Student: Which surface of the target, a YXWGXW repeat-containing protein from Calditrichota, does this nanobody cover?

The target sequence is MKKLSFYIVALIFLSGAFMPARAQIVVKTKPLRPRVVVIKPAQPGSNYVWIAGHWVVKNHRYVWKKGRWVKARPHQKWLNGHWKKNRRGWVWVPGRWMKI

The starting nanobody is EVQLQASGGGFVQPGGSLRLSCAASGSTFEDYDIGWFRQAPGKEREFVSAIVDGGPTYSYYADSVKGRFTISRDNSKNTVYLQMNSLRAEDTATYYCAPVEIGDDESYDPYWGQGTQVTVSS

Folding the sequences together gives this model.
């Protein structure tokens, strides 16, 4: 049974793409981010998009992953991930590319 | 968590050079991006340089130090270096290293530690 697939499918209907089943968990409290100084980019590289730091599931826990630059995709905008609350707690919604 | 120690400060004449070191302990040093900051007496702490592994490795510099300072990283020694050339009196400050992240979110202040004093004086 892939209960995690229902969460991903529900999120994908707005984008028109099915996301494969991924490890997602519901937590009672959001995990704490690392204590770091955030440096605001004055200007990013001309053809790169910043993918912000985000959470991934590893060993049944959310683990913080630092952000990274990726190549821009033509006619697409990157949307960062975010926390979403449901009746049972919090789940991390992964970032995605959106057609523009 | 990572613990960082800045060192290598000293007295130098204008036009001189120094190399600062930021050493870390811990098995996850490679997971952290590192930045250099400085604070002169009576001034706010300001950004100097950062080295970020965001896929390719990127180096960032404050405008006031571009072309004079070079940041580098040696993961085999768990150390980040700041090579400071063509030093000026305005570079006089306590220098700190800290974990950083590129973004537009709020900062969460790290433990800054002691820093290392750089004094540029004729």
């Amino acid at each position: 049974m892939k209960k995690l697939s229902f969460y991903i499918v529900a999120l994908i209907f707005l984008s028109g793409a099915f996301m494969p089943a991924r490890a997602q968990i519901v937590v009672k409290t959001k995990p704490l981010r690392p204590r770091v100084v955030v440096i605001k980019p004055a200007q990013p590289g001309s053809n790169y998009v910043w993918i912000a730091g985000h959470w991934v599931v590893k060993n049944h826990r959310y683990v913080w992953k630092k952000g990274r630059w990726v190549k821009a995709r033509p006619h697409q905008k990157w949307l960062n991930g975010h926390w979403k609350k449901n009746r049972r707690g919090w789940v991390w919604v992964p970032g995605r590319w959106m057609k523009i | 968590e990572v613990q960082l120690q800045a060192s290598g400060g000293g007295f130098v004449q204008p036009g001189g050079s120094l190399r600062l070191s930021c050493a870390a302990s811990g098995s996850t040093f490679e997971d952290y991006d590192i930045g250099w900051f400085r604070q002169a007496p009576g001034k706010e702490r300001e950004f100097v340089s950062a080295i970020v592994d965001g896929g390719p490795t990127y180096s960032y510099y404050a405008d006031s130090v571009k072309g004079r300072f070079t940041i580098s990283r040696d993961n085999s020694k768990n150390t980040v270096y700041l090579q400071m050339n063509s030093l000026r009196a305005e570079d006089t400050a306590t220098y700190y290293c800290a974990p950083v992240e590129i973004g537009d979110d709020e900062s969460y202040d790290p433990y800054w530690g002691q820093g290392t004093q750089v004094t540029v004086s004729s």

Tutor: Its CDR3 pairs backbone to backbone with the target's V36 to I39, beside the basic R33 and R35. CDR1 and CDR2 reach the target's K66 and W69. Numbering runs sequentially along each chain. All structures and outcomes here are computed, with no experimental confirmation.

Student: Take D to E at position 105 of the binder's CDR3, where aspartate forms a salt bridge with the target's R33. What effect is expected?

Tutor: It is expected to enhance binding, so this mutant becomes the incumbent, the base for further swaps. E105 keeps the bridge and also rests against the target's V38, probably thanks to its extra methylene.

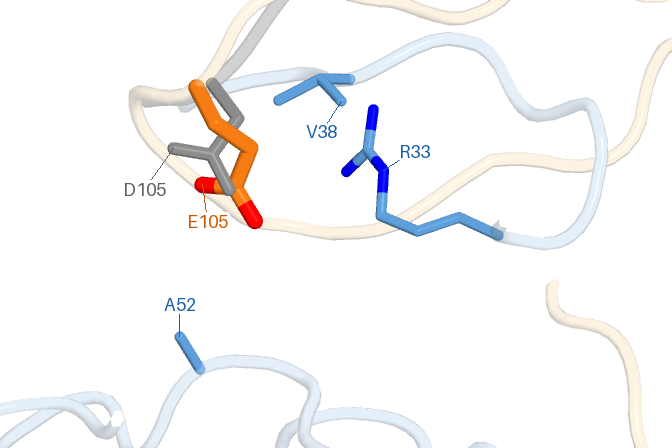
D to E at position 105 near R33 and V38, with the old side chain gray, the new one orange and target residues blue. Here and below, any dashes link polar atoms that lie close in one sampled model; the text goes by what most predictions agree on, which may be fewer bonds.

Student: Predict the outcome of P to E at position 99, V to P at 100 and D to Y at 109. These CDR3 residues touch the target's V36 and V37, V37 and I39, and R35, respectively.

Tutor: Complex formation is predicted to be strongly disfavoured, with no reliable pose. Charge beside valines, or proline within a paired strand, could be responsible.

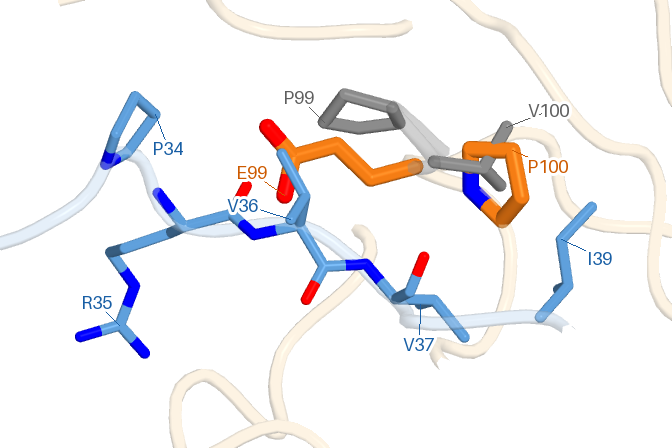
P to E at 99 and V to P at 100, overlaid on the earlier pose by V36, V37 and I39.

Student: Now G to Y at position 54 in CDR2, D to W at 109 and Y to F at 111. G54 bonds with the target's W69 backbone, D109 bonds to R35, and Y111 grazes R35. I claim this binds like the incumbent.

Tutor: True, as predicted, and the incumbent stays. Y54 meets the target's R68 and W69, W109 covers R35 to V37, and F111 touches R35. Losses elsewhere, including binder Y58 against W69, may cancel those gains.

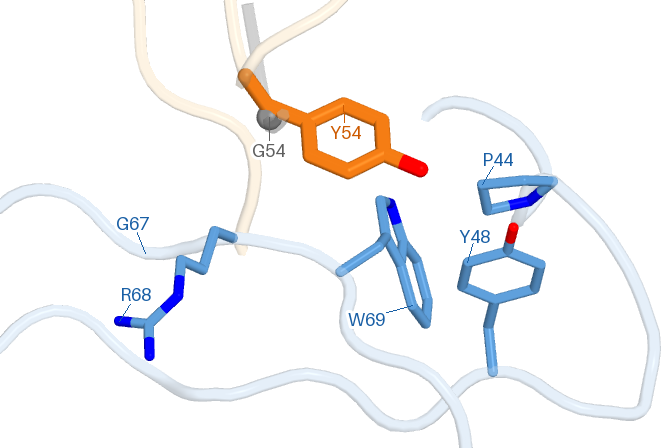
G to Y at 54, beside R68 and W69.

Student: What about G to L at position 54, G to D at 103 and Y to W at 108? The glycines pair with the target's W69 and I39; Y108 lies against R35 and pairs with V36.

Tutor: Expect much weaker binding. No dependable pose emerges, and with every swap at a backbone pairing, none can be singled out.

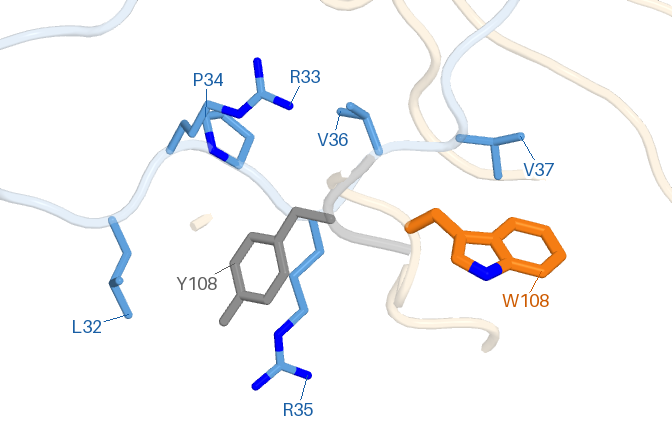
Y to W at 108, near R35 and V36.

Student: Predict D to R at position 33 in CDR1, D to H at 53 and S to R at 107. Both aspartates engage the target's K66, and S107 hydrogen-bonds to its V38 backbone.

Tutor: The complex is predicted to be heavily disfavoured, and its arrangement is uncertain. Removing acids and adding arginines plausibly suits this basic surface poorly.

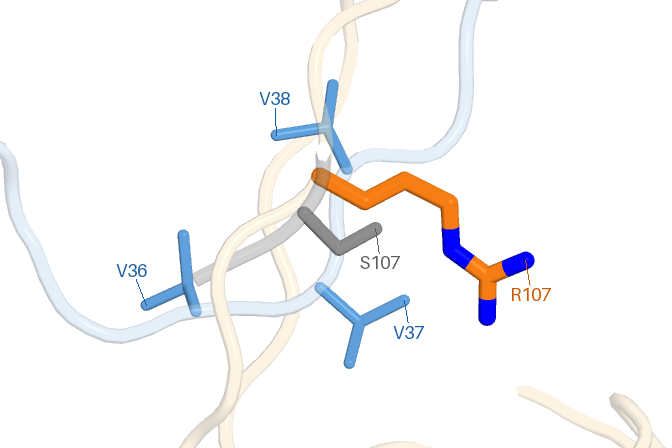
S to R at 107, near V36 to V38.

Student: Next come P to F at position 99, E to D at 106 and S to M at 107. P99 sits on the target's V36, E106 skims R33 and V38, and S107 bonds to V38. Is this a tie?

Tutor: No, it is predicted to bind worse. Without a trustworthy pose, the contacts cannot say why.

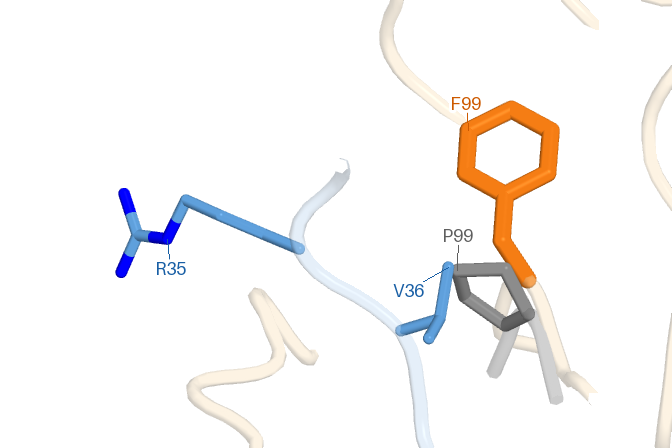
P to F at 99, near R35 and V36.

Student: What should I expect from D to H at position 33, P to Y at 56 in CDR2 and S to R at 107? D33 bridges to the target's K66, P56 has no steady partner, and S107 bonds to V38.

Tutor: Much stronger predicted binding, making this the incumbent. Y56 lies against the target's P44, Y48 and W69 and pairs with W69's backbone, a bond binder G54 gives up. H33 stays against K66 and bonds to the G67 backbone, while R107 hardly touches anything. Filling that aromatic patch seems the likeliest gain, though no swap is isolated.

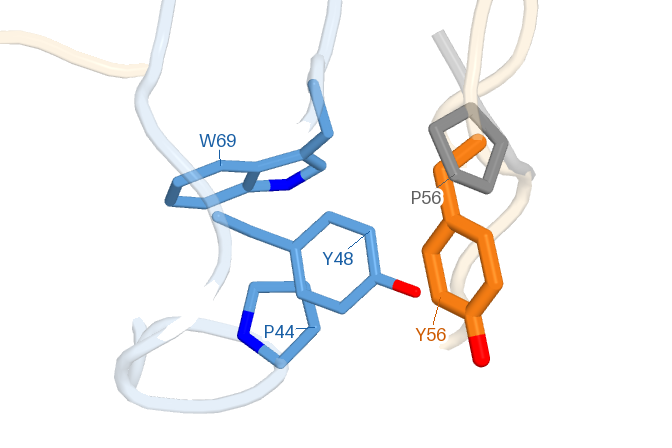
P to Y at 56 by P44, Y48 and W69, with the old binder overlaid on the new pose.

Student: Predict V to P at position 100, D to E at 104 and D to E at 109. V100 contacts the target's V37 and I39, D104 brushes V38 and K40, and D109 bonds to R35.

Tutor: Association is predicted to be strongly disfavoured. The binder shifts to another pose, with P100 on the target's M98, E104 bridging to its R73 and E109 unpartnered. Both mutants with P100 fare badly, suggesting that proline distorts the paired strand.

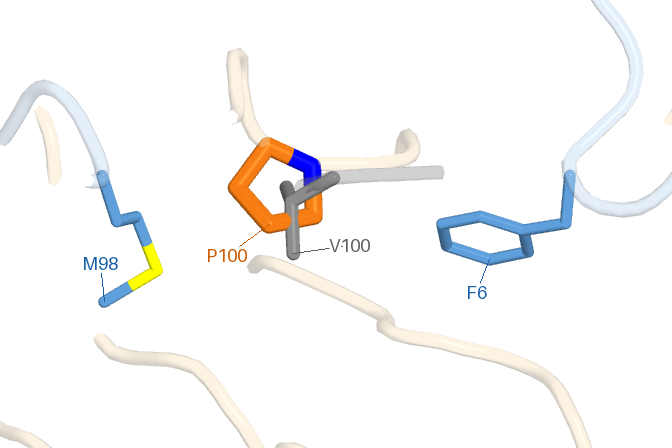
V to P at 100 near F6 and M98, with the old binder overlaid on the new pose.

Student: Consider E to D at position 30 in CDR1, with V to I at 52 and Y to I at 58 in CDR2. They touch the target's K66, W50 and P44, respectively. I claim binding is unchanged.

Tutor: False; it is predicted to bind better and takes over. Each contact survives, both isoleucines add the target's W69, and binder Y56 trades P44 for V70 and K71. Branched aliphatic chains may fit more snugly around the tryptophans.

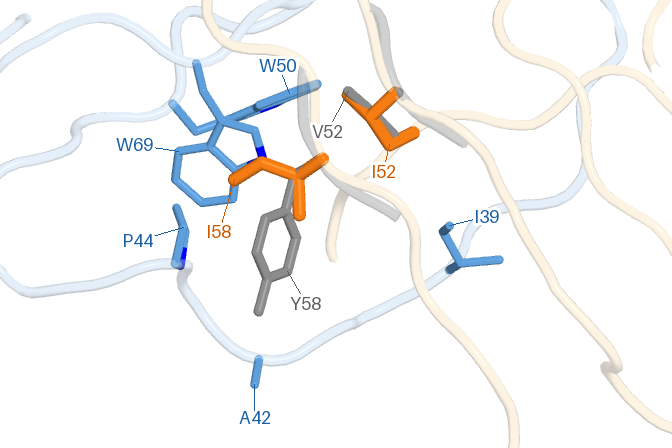
Y to I at 58 and V to I at 52, around P44, W50 and W69.

Student: What is expected of D to E at position 31, Y to W at 32 and G to D at 103? D31 grazes the target's W64 and K66, Y32 rests on P34 and V36, and G103 pairs with I39.

Tutor: Binding is expected to diminish. E31 and W32 change little. D103 gains a salt bridge to the target's R33 but loses the I39 pairing, probably a poor exchange.

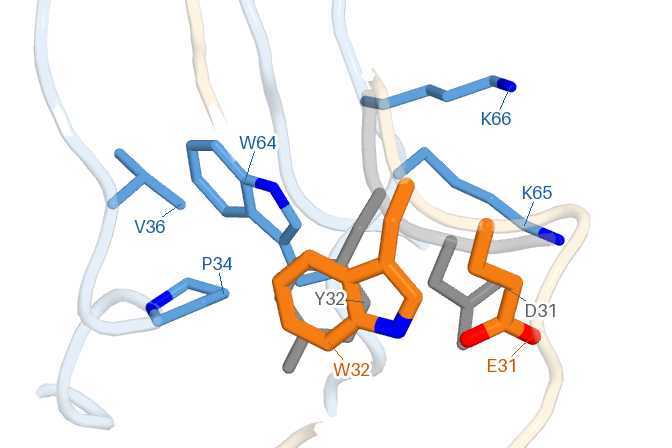
Y to W at 32 and D to E at 31, near P34, V36 and K66.

Student: Predict R to S at position 107, Y to N at 108 and Y to V at 111. R107 skims the target's V36 and V38, Y108 leans on R35, and Y111 lacks a steady contact.

Tutor: Complex formation is predicted to be favoured, and these swaps carry forward. S107 nestles against the target's V37 and V38 and regains its bond to V38. N108 hydrogen-bonds to R35 and pairs with V36, while V111 stays clear. Smaller side chains may let the loop settle closer.

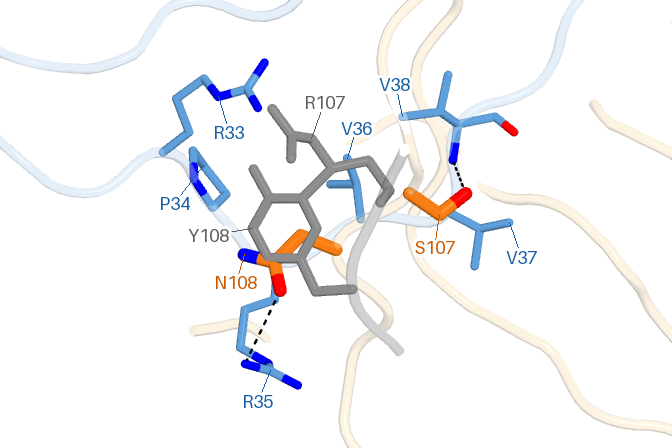
Y to N at 108 and R to S at 107, along R35 to V38.

Student: Suppose E to F at position 106, S to N at 107 and P to D at 110. E106 brushes the target's V38, S107 holds V37 and V38, and P110 covers R35 to V37. Equal binding?

Tutor: No, far worse in the prediction. All the new residues make only glancing contact, and binder N108 loses its bonds to R35 and V36. This end of the loop apparently loosens.

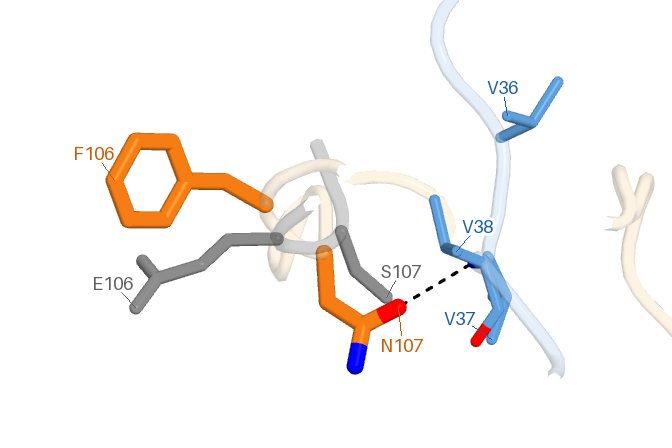
S to N at 107 and E to F at 106, beside V36 to V38.

Student: What does S to Y at position 107 do alone, given serine's hold on the target's V37 and V38?

Tutor: It is expected to have little effect, so serine stays. Y107 turns to the target's R33 and binder E105 loses its salt bridge, but N108 takes over bonding to V38, perhaps compensating.

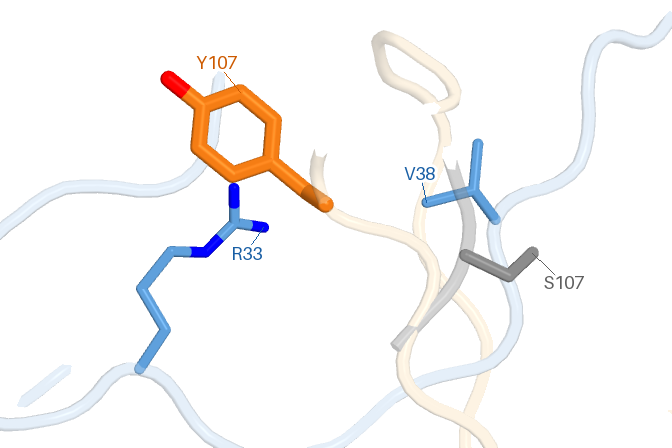
S to Y at 107 near R33 and V38, with the old binder overlaid on the new pose.

Student: And your prediction for S to T at position 107, replacing that same serine?

Tutor: Complex formation is predicted to be about unaffected, and the incumbent remains. T107 touches the target's V38 without the hydrogen bond, so that bond seems dispensable.

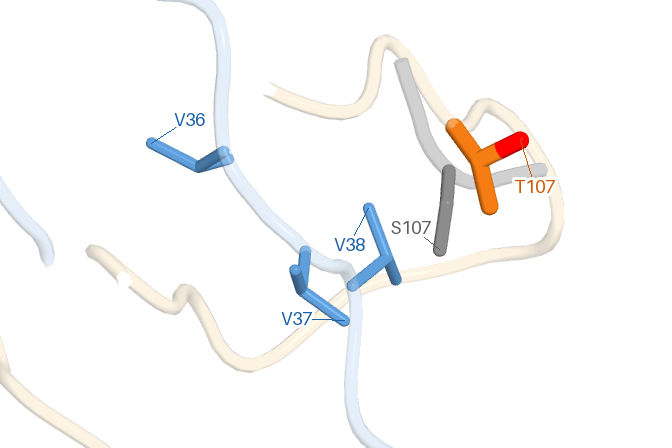
S to T at 107, beside V36 to V38.

Student: Take Y to D at position 32, G to D at 55 and E to R at 105. Y32 rests on the target's P34 and V36, G55 grazes R68 and W69, and E105 bridges to R33. I claim a draw.

Tutor: False; predicted binding is far worse. D55 bridges to the target's R68 and takes the W69 pairing from binder Y56. But D32 abandons the hydrophobic contacts, and R105 replaces an attraction to R33 with like charge, which probably outweighs that bridge.

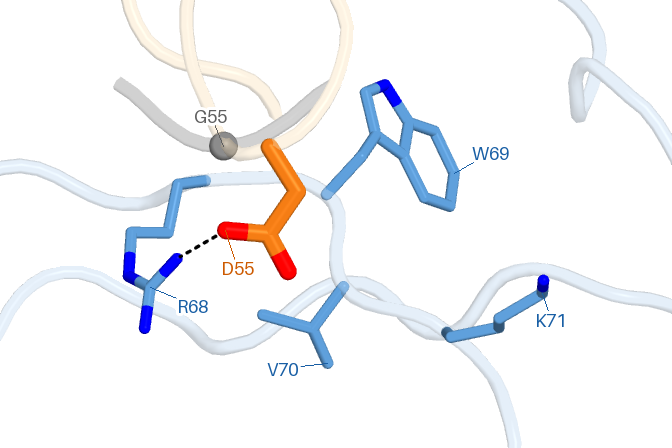
G to D at 55, near R68, W69 and V70.

Student: What follows from G to S at position 103, S to G at 107 and D to S at 109? G103 pairs with the target's I39, S107 bonds to V38, and D109 skims R35 to V37.

Tutor: Binding is expected to fall sharply, with no credible pose. Every mutant replacing G103 does worse, so the loop may need glycine's conformational freedom, though other swaps always accompany the change.

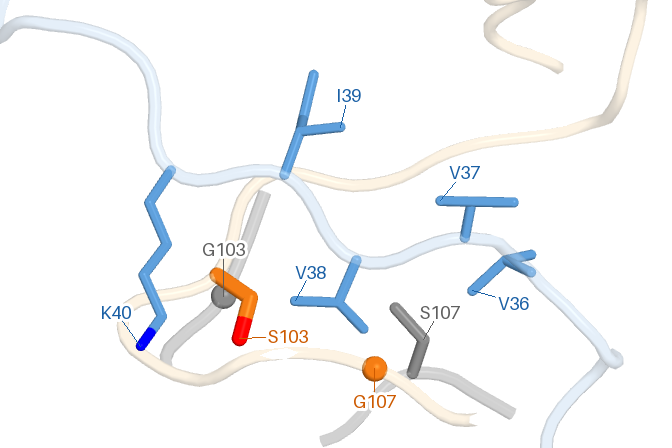
G to S at 103 and S to G at 107, overlaid on the earlier pose along V36 to K40.

Student: Predict E to F at position 101, D to H at 104 and P to V at 110. E101 pairs with the target's V37 and I39 and bonds to G67, D104 brushes V38 and K40, and P110 covers R35 to V37.

Tutor: The complex is predicted to be strongly disfavoured. F101 keeps the pairing and meets the target's V38 and W64, but loses G67. H104 remains peripheral, and V110 loses R35. Shedding acids against a basic target may contribute.

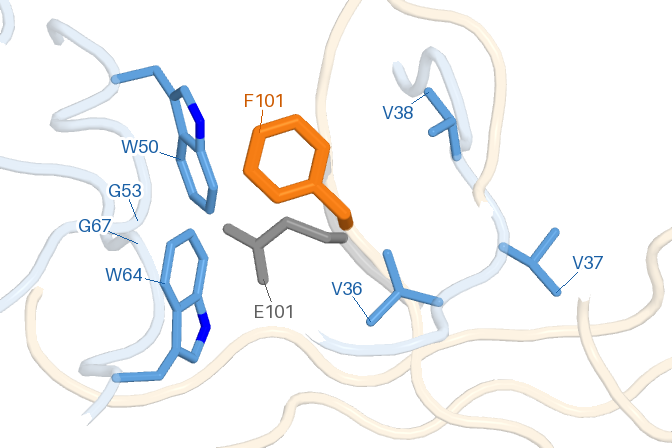
E to F at 101, among V36, V38, W64 and G67.

Student: Try H to D at position 33, I to V at 52 and E to D at 105. H33 touches the target's K66 and G67, I52 its W50 and W69, and E105 its R33 and V38. Do these reversions bind equally well?

Tutor: No, they are predicted to bind far worse. The aspartates bridge to K66 and R33, but the G67 bond and V38 contact disappear, and V52 falls short of the tryptophans. Salt bridges apparently cannot replace close fit.

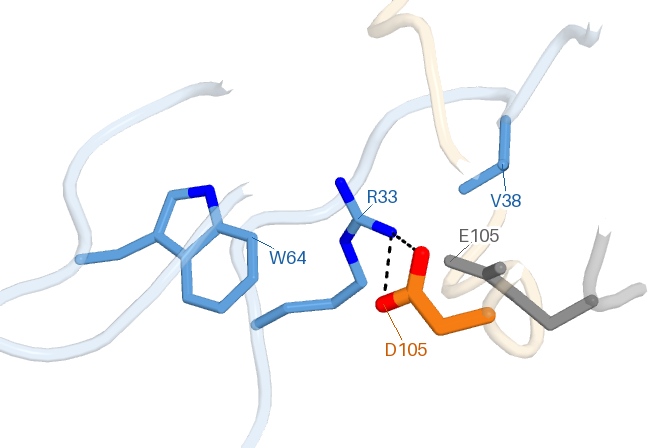
E to D at 105, near R33 and V38.

Student: Which design is best overall?

Tutor: The incumbent that gained S107, N108 and V111. It also carries D30, H33, I52, Y56, I58 and E105, and is predicted to bind far better than the start, with a confidently modelled interface.

Its sequence is EVQLQASGGGFVQPGGSLRLSCAASGSTFDDYHIGWFRQAPGKEREFVSAIIDGGYTISYYADSVKGRFTISRDNSKNTVYLQMNSLRAEDTATYYCAPVEIGDEESNDPVWGQGTQVTVSS

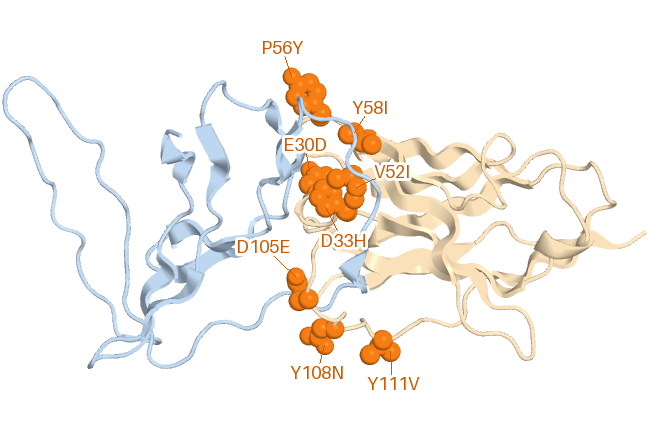
The final complex, with the target pale blue, the binder pale orange and side chains differing from the start as orange spheres.

Student: So what does this target want?

Tutor: The predictions favour a CDR3 paired along the target's V36 to I39, keeping binder P99, V100, E101 and G103, with I102 against I39 and W50. They favour glutamate at 105, reaching both R33 and V38, a small polar residue at 108 for R35, and proline at 110. Position 107 accepts serine, threonine or tyrosine.

Around the target's W50 and W69, they favour isoleucines at binder 52 and 58 and an aromatic ring at 56. In CDR1, they favour tyrosine at 32 against P34 and V36, and histidine at 33 beside K66 and G67.

They argue against proline at 100, any side chain at 103, positive charge facing R33, and trading packing or backbone pairing for a salt bridge. Most of these preferences are inferred from grouped swaps; only positions 105 and 107 are tested alone.